Client: How does a minibinder cover a surface where greasy side chains lie among charges of both signs? My target is a bacterial phage replisome organizer N-terminal domain-containing protein.

Target: MKLKTTMFDDEKIKLIQSMPEADAILVIWIRLLVLAGKTNDEGLIYIQRNMPYTEEMLATLFSKPVNVVRLALMTLQQFNMIDLNEDGLIAIENWDKHQ

Starting binder: DSRRRRRFFEEIFDFLFRILDRLLARFEKARRNGSKSREELISELRLILEIIEAMEEAEETFGFPGGDPRRREEFEARLERIRRRVREYLRELR

Consultant: It has to bury the nonpolar parts without stranding the charges. Here, two binder helices lie across the target's Ile30, Leu33 and Trp95, with its Asp10, Asp23, Lys38 and Lys64 around them. All the structures and binding effects we discuss are predicted, and none is measured.

Client: Take leucine 16 to histidine with leucine 23 to isoleucine.

Consultant: Predicted binding is essentially unchanged. In the binder's first helix, His16 rests against target Ile30 as leucine does, while position 23 gives up only a glancing contact. The parent sequence, meaning the best so far, stays.

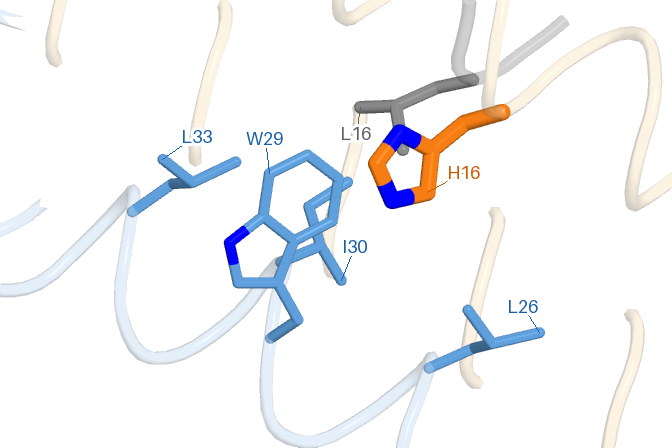
Leucine 16 to histidine near target Trp29 and Ile30, with the old side chain gray, the new one orange and target residues blue. These views use one predicted model apiece and draw its polar contacts as dashes; the text goes by what most predictions agree on, which may be fewer bonds.

Client: What about arginine 26 to valine, alanine 58 to valine and phenylalanine 62 to valine?

Consultant: The candidate is expected to bind about as well, and is not adopted. The binder loses Arg26's salt bridge to target Asp23 and most of Phe62's packing against target Leu33, Gly37 and Trp95. Its Val58 settles against target Val34, which may compensate.

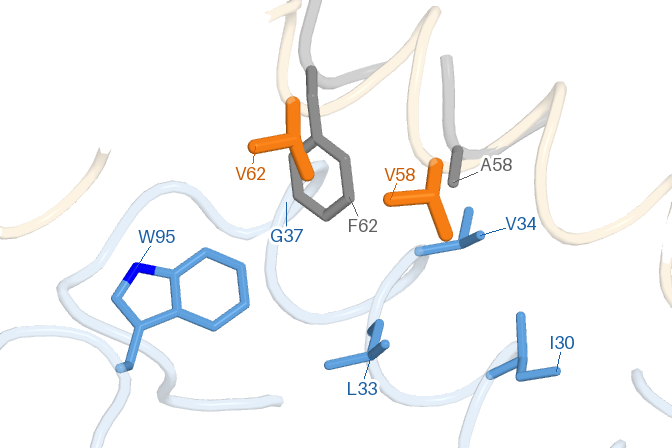
Phenylalanine 62 to valine and alanine 58 to valine near target Leu33, Val34 and Trp95.

Client: And phenylalanine 8 to leucine, leucine 23 to valine and glutamate 50 to lysine?

Consultant: Together they are expected to hurt. Binder Leu8 keeps target Trp95 but loses Met7 and Asn94, while Val23 remains marginal. On the second helix, Lys50 puts a positive charge beside target Lys64, where glutamate forms a salt bridge. Lost packing and repulsion could both contribute.

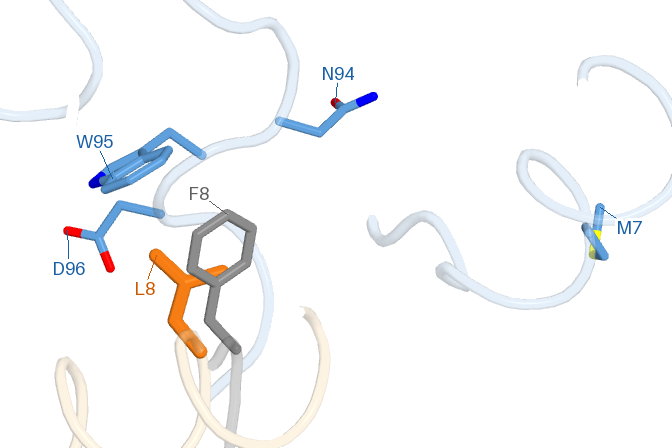
Phenylalanine 8 to leucine near target Met7, Asn94 and Trp95.

Client: Suppose we make methionine 55 to tyrosine and glutamate 57 to tryptophan.

Consultant: Predicted binding is far weaker, and no reliable bound arrangement emerges. In the parent sequence, Met55 grazes target Ile30 and Glu57 pairs with target Arg31 and Lys38. Tryptophan cannot supply that charge, and the rings may crowd the site, but that is conjecture.

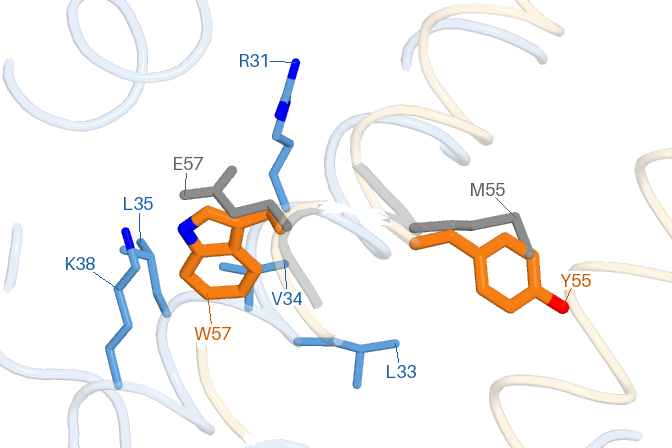
Glutamate 57 to tryptophan and methionine 55 to tyrosine, laid onto the earlier design's pose near target Arg31, Val34 and Lys38.

Client: How about phenylalanine 8 to tyrosine with glutamate 50 to arginine?

Consultant: Binding is predicted to weaken. Binder Tyr8 hydrogen-bonds to the target backbone at Glu93 and Asn94, though it loses Met7. Binder Arg50, like lysine, confronts target Lys64 with its own charge. That shared feature casts suspicion on the charge reversal, without isolating it.

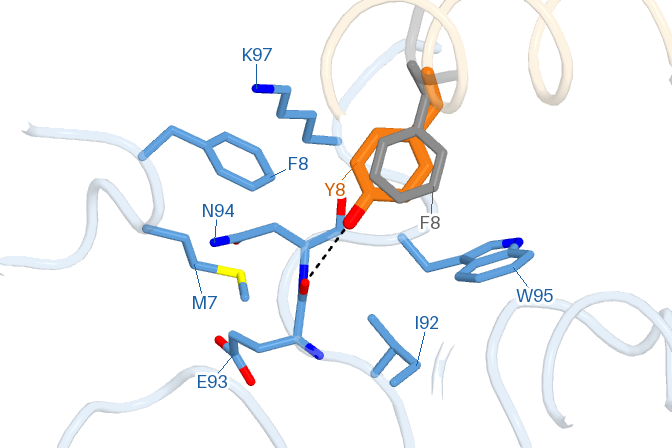
Phenylalanine 8 to tyrosine near target Met7, Glu93, Asn94 and Trp95.

Client: What does isoleucine 51 to phenylalanine do?

Consultant: It is expected to help. Both side chains reach from the second helix to target Val27 and Ile30, so the larger ring probably fills that nonpolar patch more completely. This candidate becomes the parent sequence.

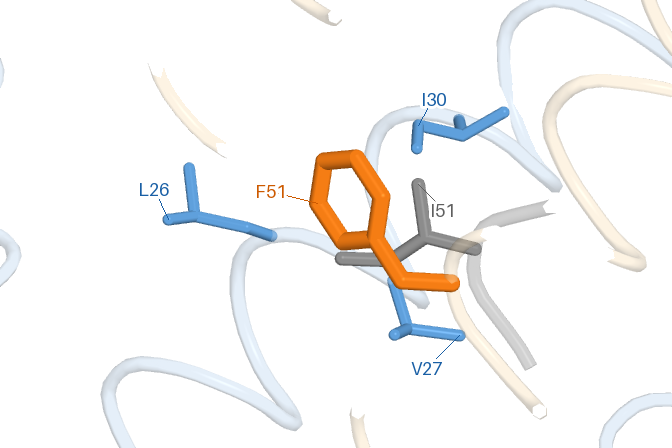
Isoleucine 51 to phenylalanine near target Leu26, Val27 and Ile30.

Client: Then arginine 22 to histidine and leucine 23 to phenylalanine?

Consultant: Predicted binding holds about level, so the parent sequence stays. Binder His22 gives up a salt bridge with target Asp10, but also removes a positive charge beside target Lys14. Binder Phe23 lies against target Gln17, Asp23 and Leu26, where leucine makes little contact. Gains and losses may cancel.

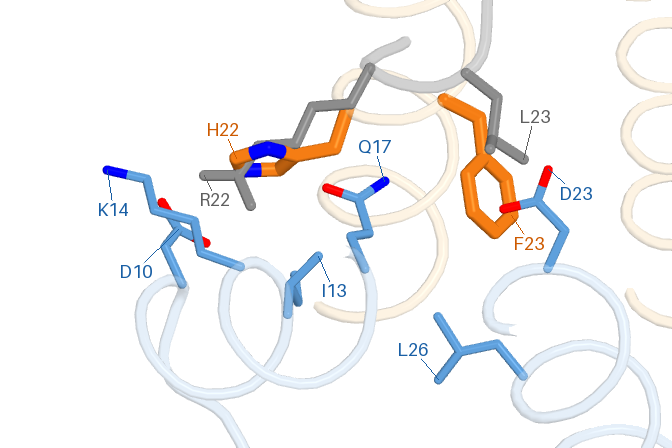
Arginine 22 to histidine and leucine 23 to phenylalanine near target Asp10, Lys14, Gln17 and Asp23.

Client: Consider isoleucine 12 to alanine with phenylalanine 62 to asparagine.

Consultant: Predicted binding is much stronger, and both carry forward. Binder Ala12 keeps touching the target's Phe8 but releases Leu33. Binder Asn62 trades packing on target Leu33 and Gly37 for a hydrogen bond to the Leu33 backbone. Meanwhile, the binder's own Phe8 gains target Trp29 and Leu33. Smaller neighbors may let that ring settle in, though neither replacement can be credited alone.

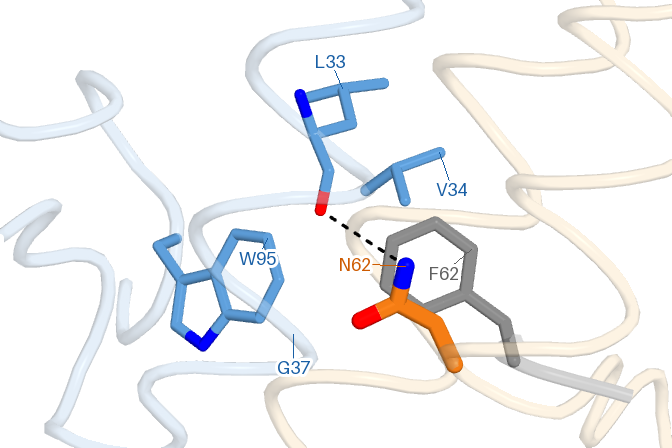
Phenylalanine 62 to asparagine near target Leu33, Gly37 and Trp95.

Client: What happens with threonine 61 to leucine?

Consultant: It is expected to hurt badly. Late in the second helix, threonine sits against target Val34 and Gly37, whereas leucine contacts Lys38 instead. In this candidate, the longer side chain seems to lose that close fit.

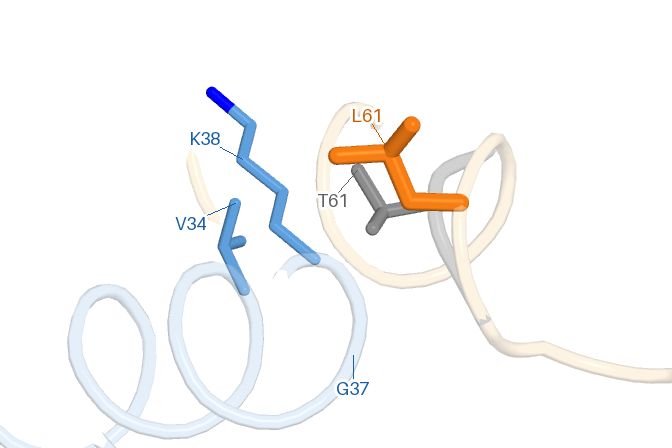
Threonine 61 to leucine near target Val34, Gly37 and Lys38.

Client: And arginine 7 to alanine, phenylalanine 8 to alanine and leucine 23 to lysine?

Consultant: The prediction is for far weaker binding. Binder Ala7 removes a like charge near target Lys4 and touches His98, and binder Lys23 pairs with target Asp23. But binder Ala8 retains only target Trp95, abandoning Met7, Trp29, Leu33, Ile92 and Asn94. Emptying that largely nonpolar pocket is the likeliest cost.

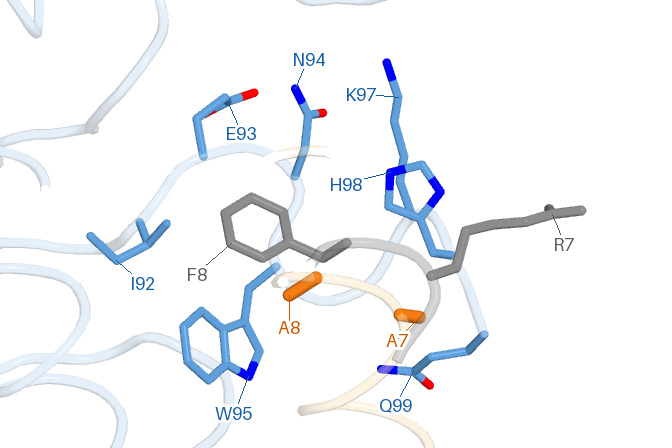
Phenylalanine 8 to alanine and arginine 7 to alanine near target Ile92, Trp95 and His98.

Client: How do serine 2 to asparagine, glutamate 11 to glycine and glutamate 50 to aspartate fare?

Consultant: They are expected to hurt. Binder position 2 makes no lasting contact either way, and its Asp50 still pairs with target Arg31 and Lys64 but no longer packs against Val27. Binder Gly11 loses a salt bridge to target Lys97 and most contact with target Phe8. Glycine also tends to loosen helices.

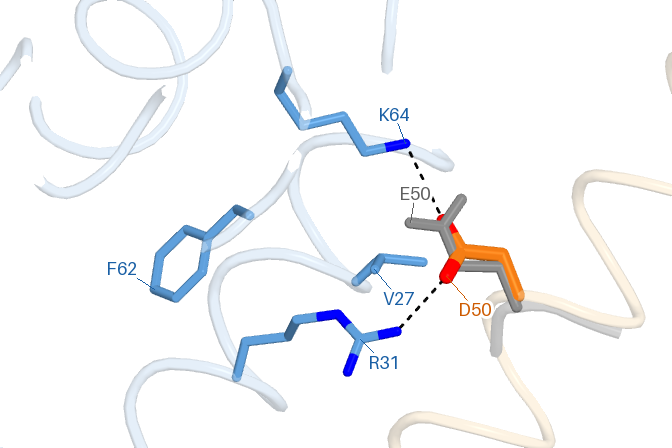
Glutamate 50 to aspartate near target Val27, Arg31 and Lys64.

Client: What of arginine 5 to methionine, arginine 7 to alanine and threonine 61 to leucine?

Consultant: Predicted binding is stronger, making this the parent sequence. Binder Met5 keeps target Trp95 and adds Gly37, while binder Ala7 again sheds the repulsion from target Lys4 and meets His98. Binder Leu61 now covers target Val34 and Gly37 as well as Lys38, and binder Arg4 gains bonds to target Glu42 and Gln99. Since leucine alone fares badly, its fit apparently depends on the accompanying replacements.

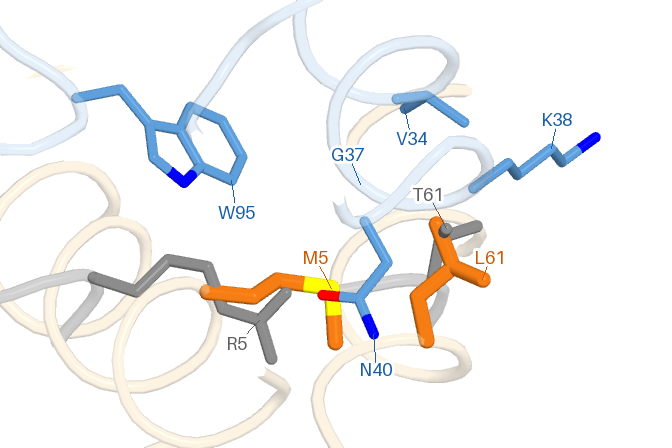
Threonine 61 to leucine and arginine 5 to methionine near target Val34, Gly37, Lys38 and Trp95.

Client: On that background, glutamate 11 to glycine with glutamate 50 to aspartate?

Consultant: Predicted binding is much weaker. Binder Glu11 now packs against target Phe8 and His98 and hydrogen-bonds to the latter, all of which glycine forfeits. Binder Asp50 again keeps its salt bridges but misses target Val27, presumably because it is one carbon shorter.

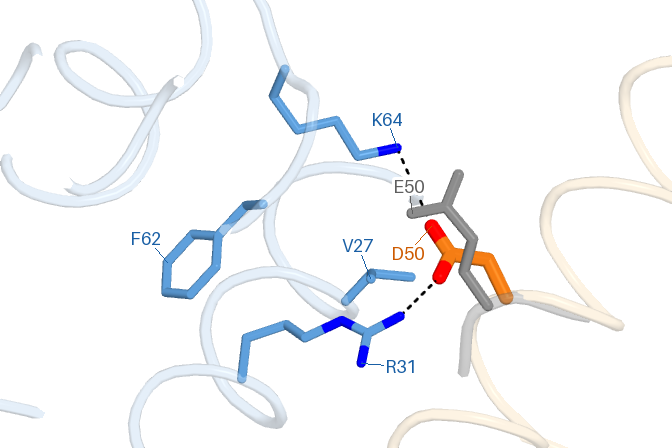
Glutamate 50 to aspartate near target Val27, Arg31 and Lys64.

Client: And phenylalanine 9 to leucine, glutamate 50 to aspartate and phenylalanine 64 to leucine?

Consultant: This candidate is expected to hurt greatly. Binder Leu9 holds target Leu33 but loses Trp95, and binder Asp50 again lacks target Val27. The binder's position 64, in a loop, has no stable target contact either way. The lost packing is a plausible cause, though the blame cannot be divided.

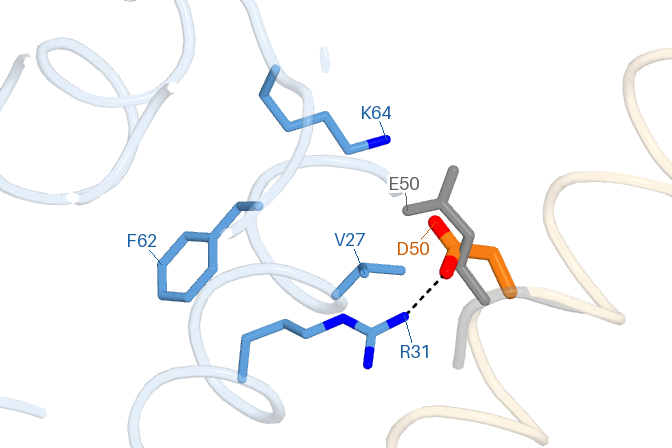
Glutamate 50 to aspartate near target Val27, Arg31 and Lys64.

Client: What about glutamate 11 to glycine by itself?

Consultant: Predicted binding is weaker. The position loses its hold on target Phe8 and His98, and binder Ala7 also leaves His98. So the glutamate matters in its own right. The drop is smaller than when aspartate accompanies it at binder position 50, suggesting that shortening carries its own cost.

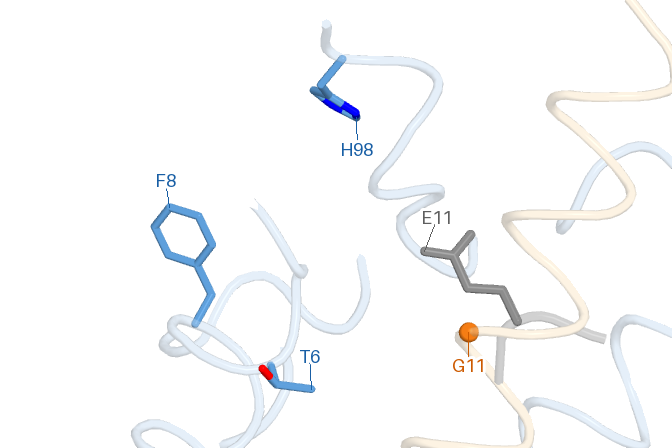
Glutamate 11 to glycine near target Thr6, Phe8 and His98.

Client: And arginine 4 to glycine?

Consultant: Predicted binding hardly moves, so the parent sequence stays. The binder loses a salt bridge to target Glu42 and a hydrogen bond to Gln99, with glycine merely brushing Trp95. Those bonds, near the start of the helix, may be too exposed to water to add much.

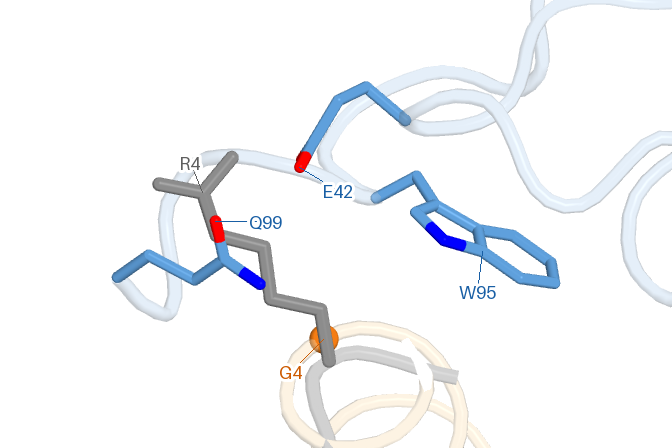
Arginine 4 to glycine near target Glu42, Trp95 and Gln99.

Client: Which design comes out best overall?

Consultant: The one carrying Met5, Ala7, Ala12, Phe51, Leu61 and Asn62. Its interface is modelled with confidence, and its predicted binding is far stronger than the starting binder's.

Final binder: DSRRMRAFFEEAFDFLFRILDRLLARFEKARRNGSKSREELISELRLILEFIEAMEEAEELNGFPGGDPRRREEFEARLERIRRRVREYLRELR

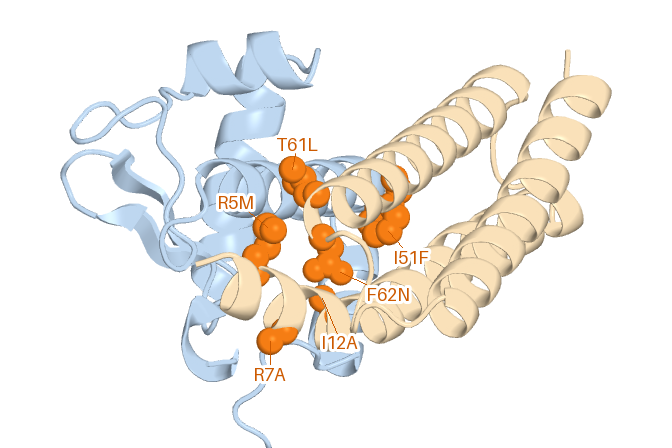
The whole final complex, with the target pale blue, the binder pale orange and side chains that differ from the start as orange spheres.

Client: So what does this target want from a binder?

Consultant: The predictions favor aromatic packing bordered by well-placed acids. Binder Phe8 and Phe9 cover target Leu33 and Trp95, and binder Phe51 covers target Val27 and Ile30. Glutamate suits binder position 11, against target Phe8 and His98, and position 50, where it reaches target Val27 as well as Arg31 and Lys64. Binder Glu57 complements target Lys38.

Some gains come only as sets: Ala12 with Asn62, and Leu61 with Met5 and Ala7. The binder's arginines at 4, 22 and 26 appear more negotiable. The predictions argue against glycine at 11 and against Leu61 alone. Less certainly, because these come in combinations, they disfavor shrinking the rings at 8 or 9, placing a positive or shorter side chain at 50, and putting bulky rings at both 55 and 57.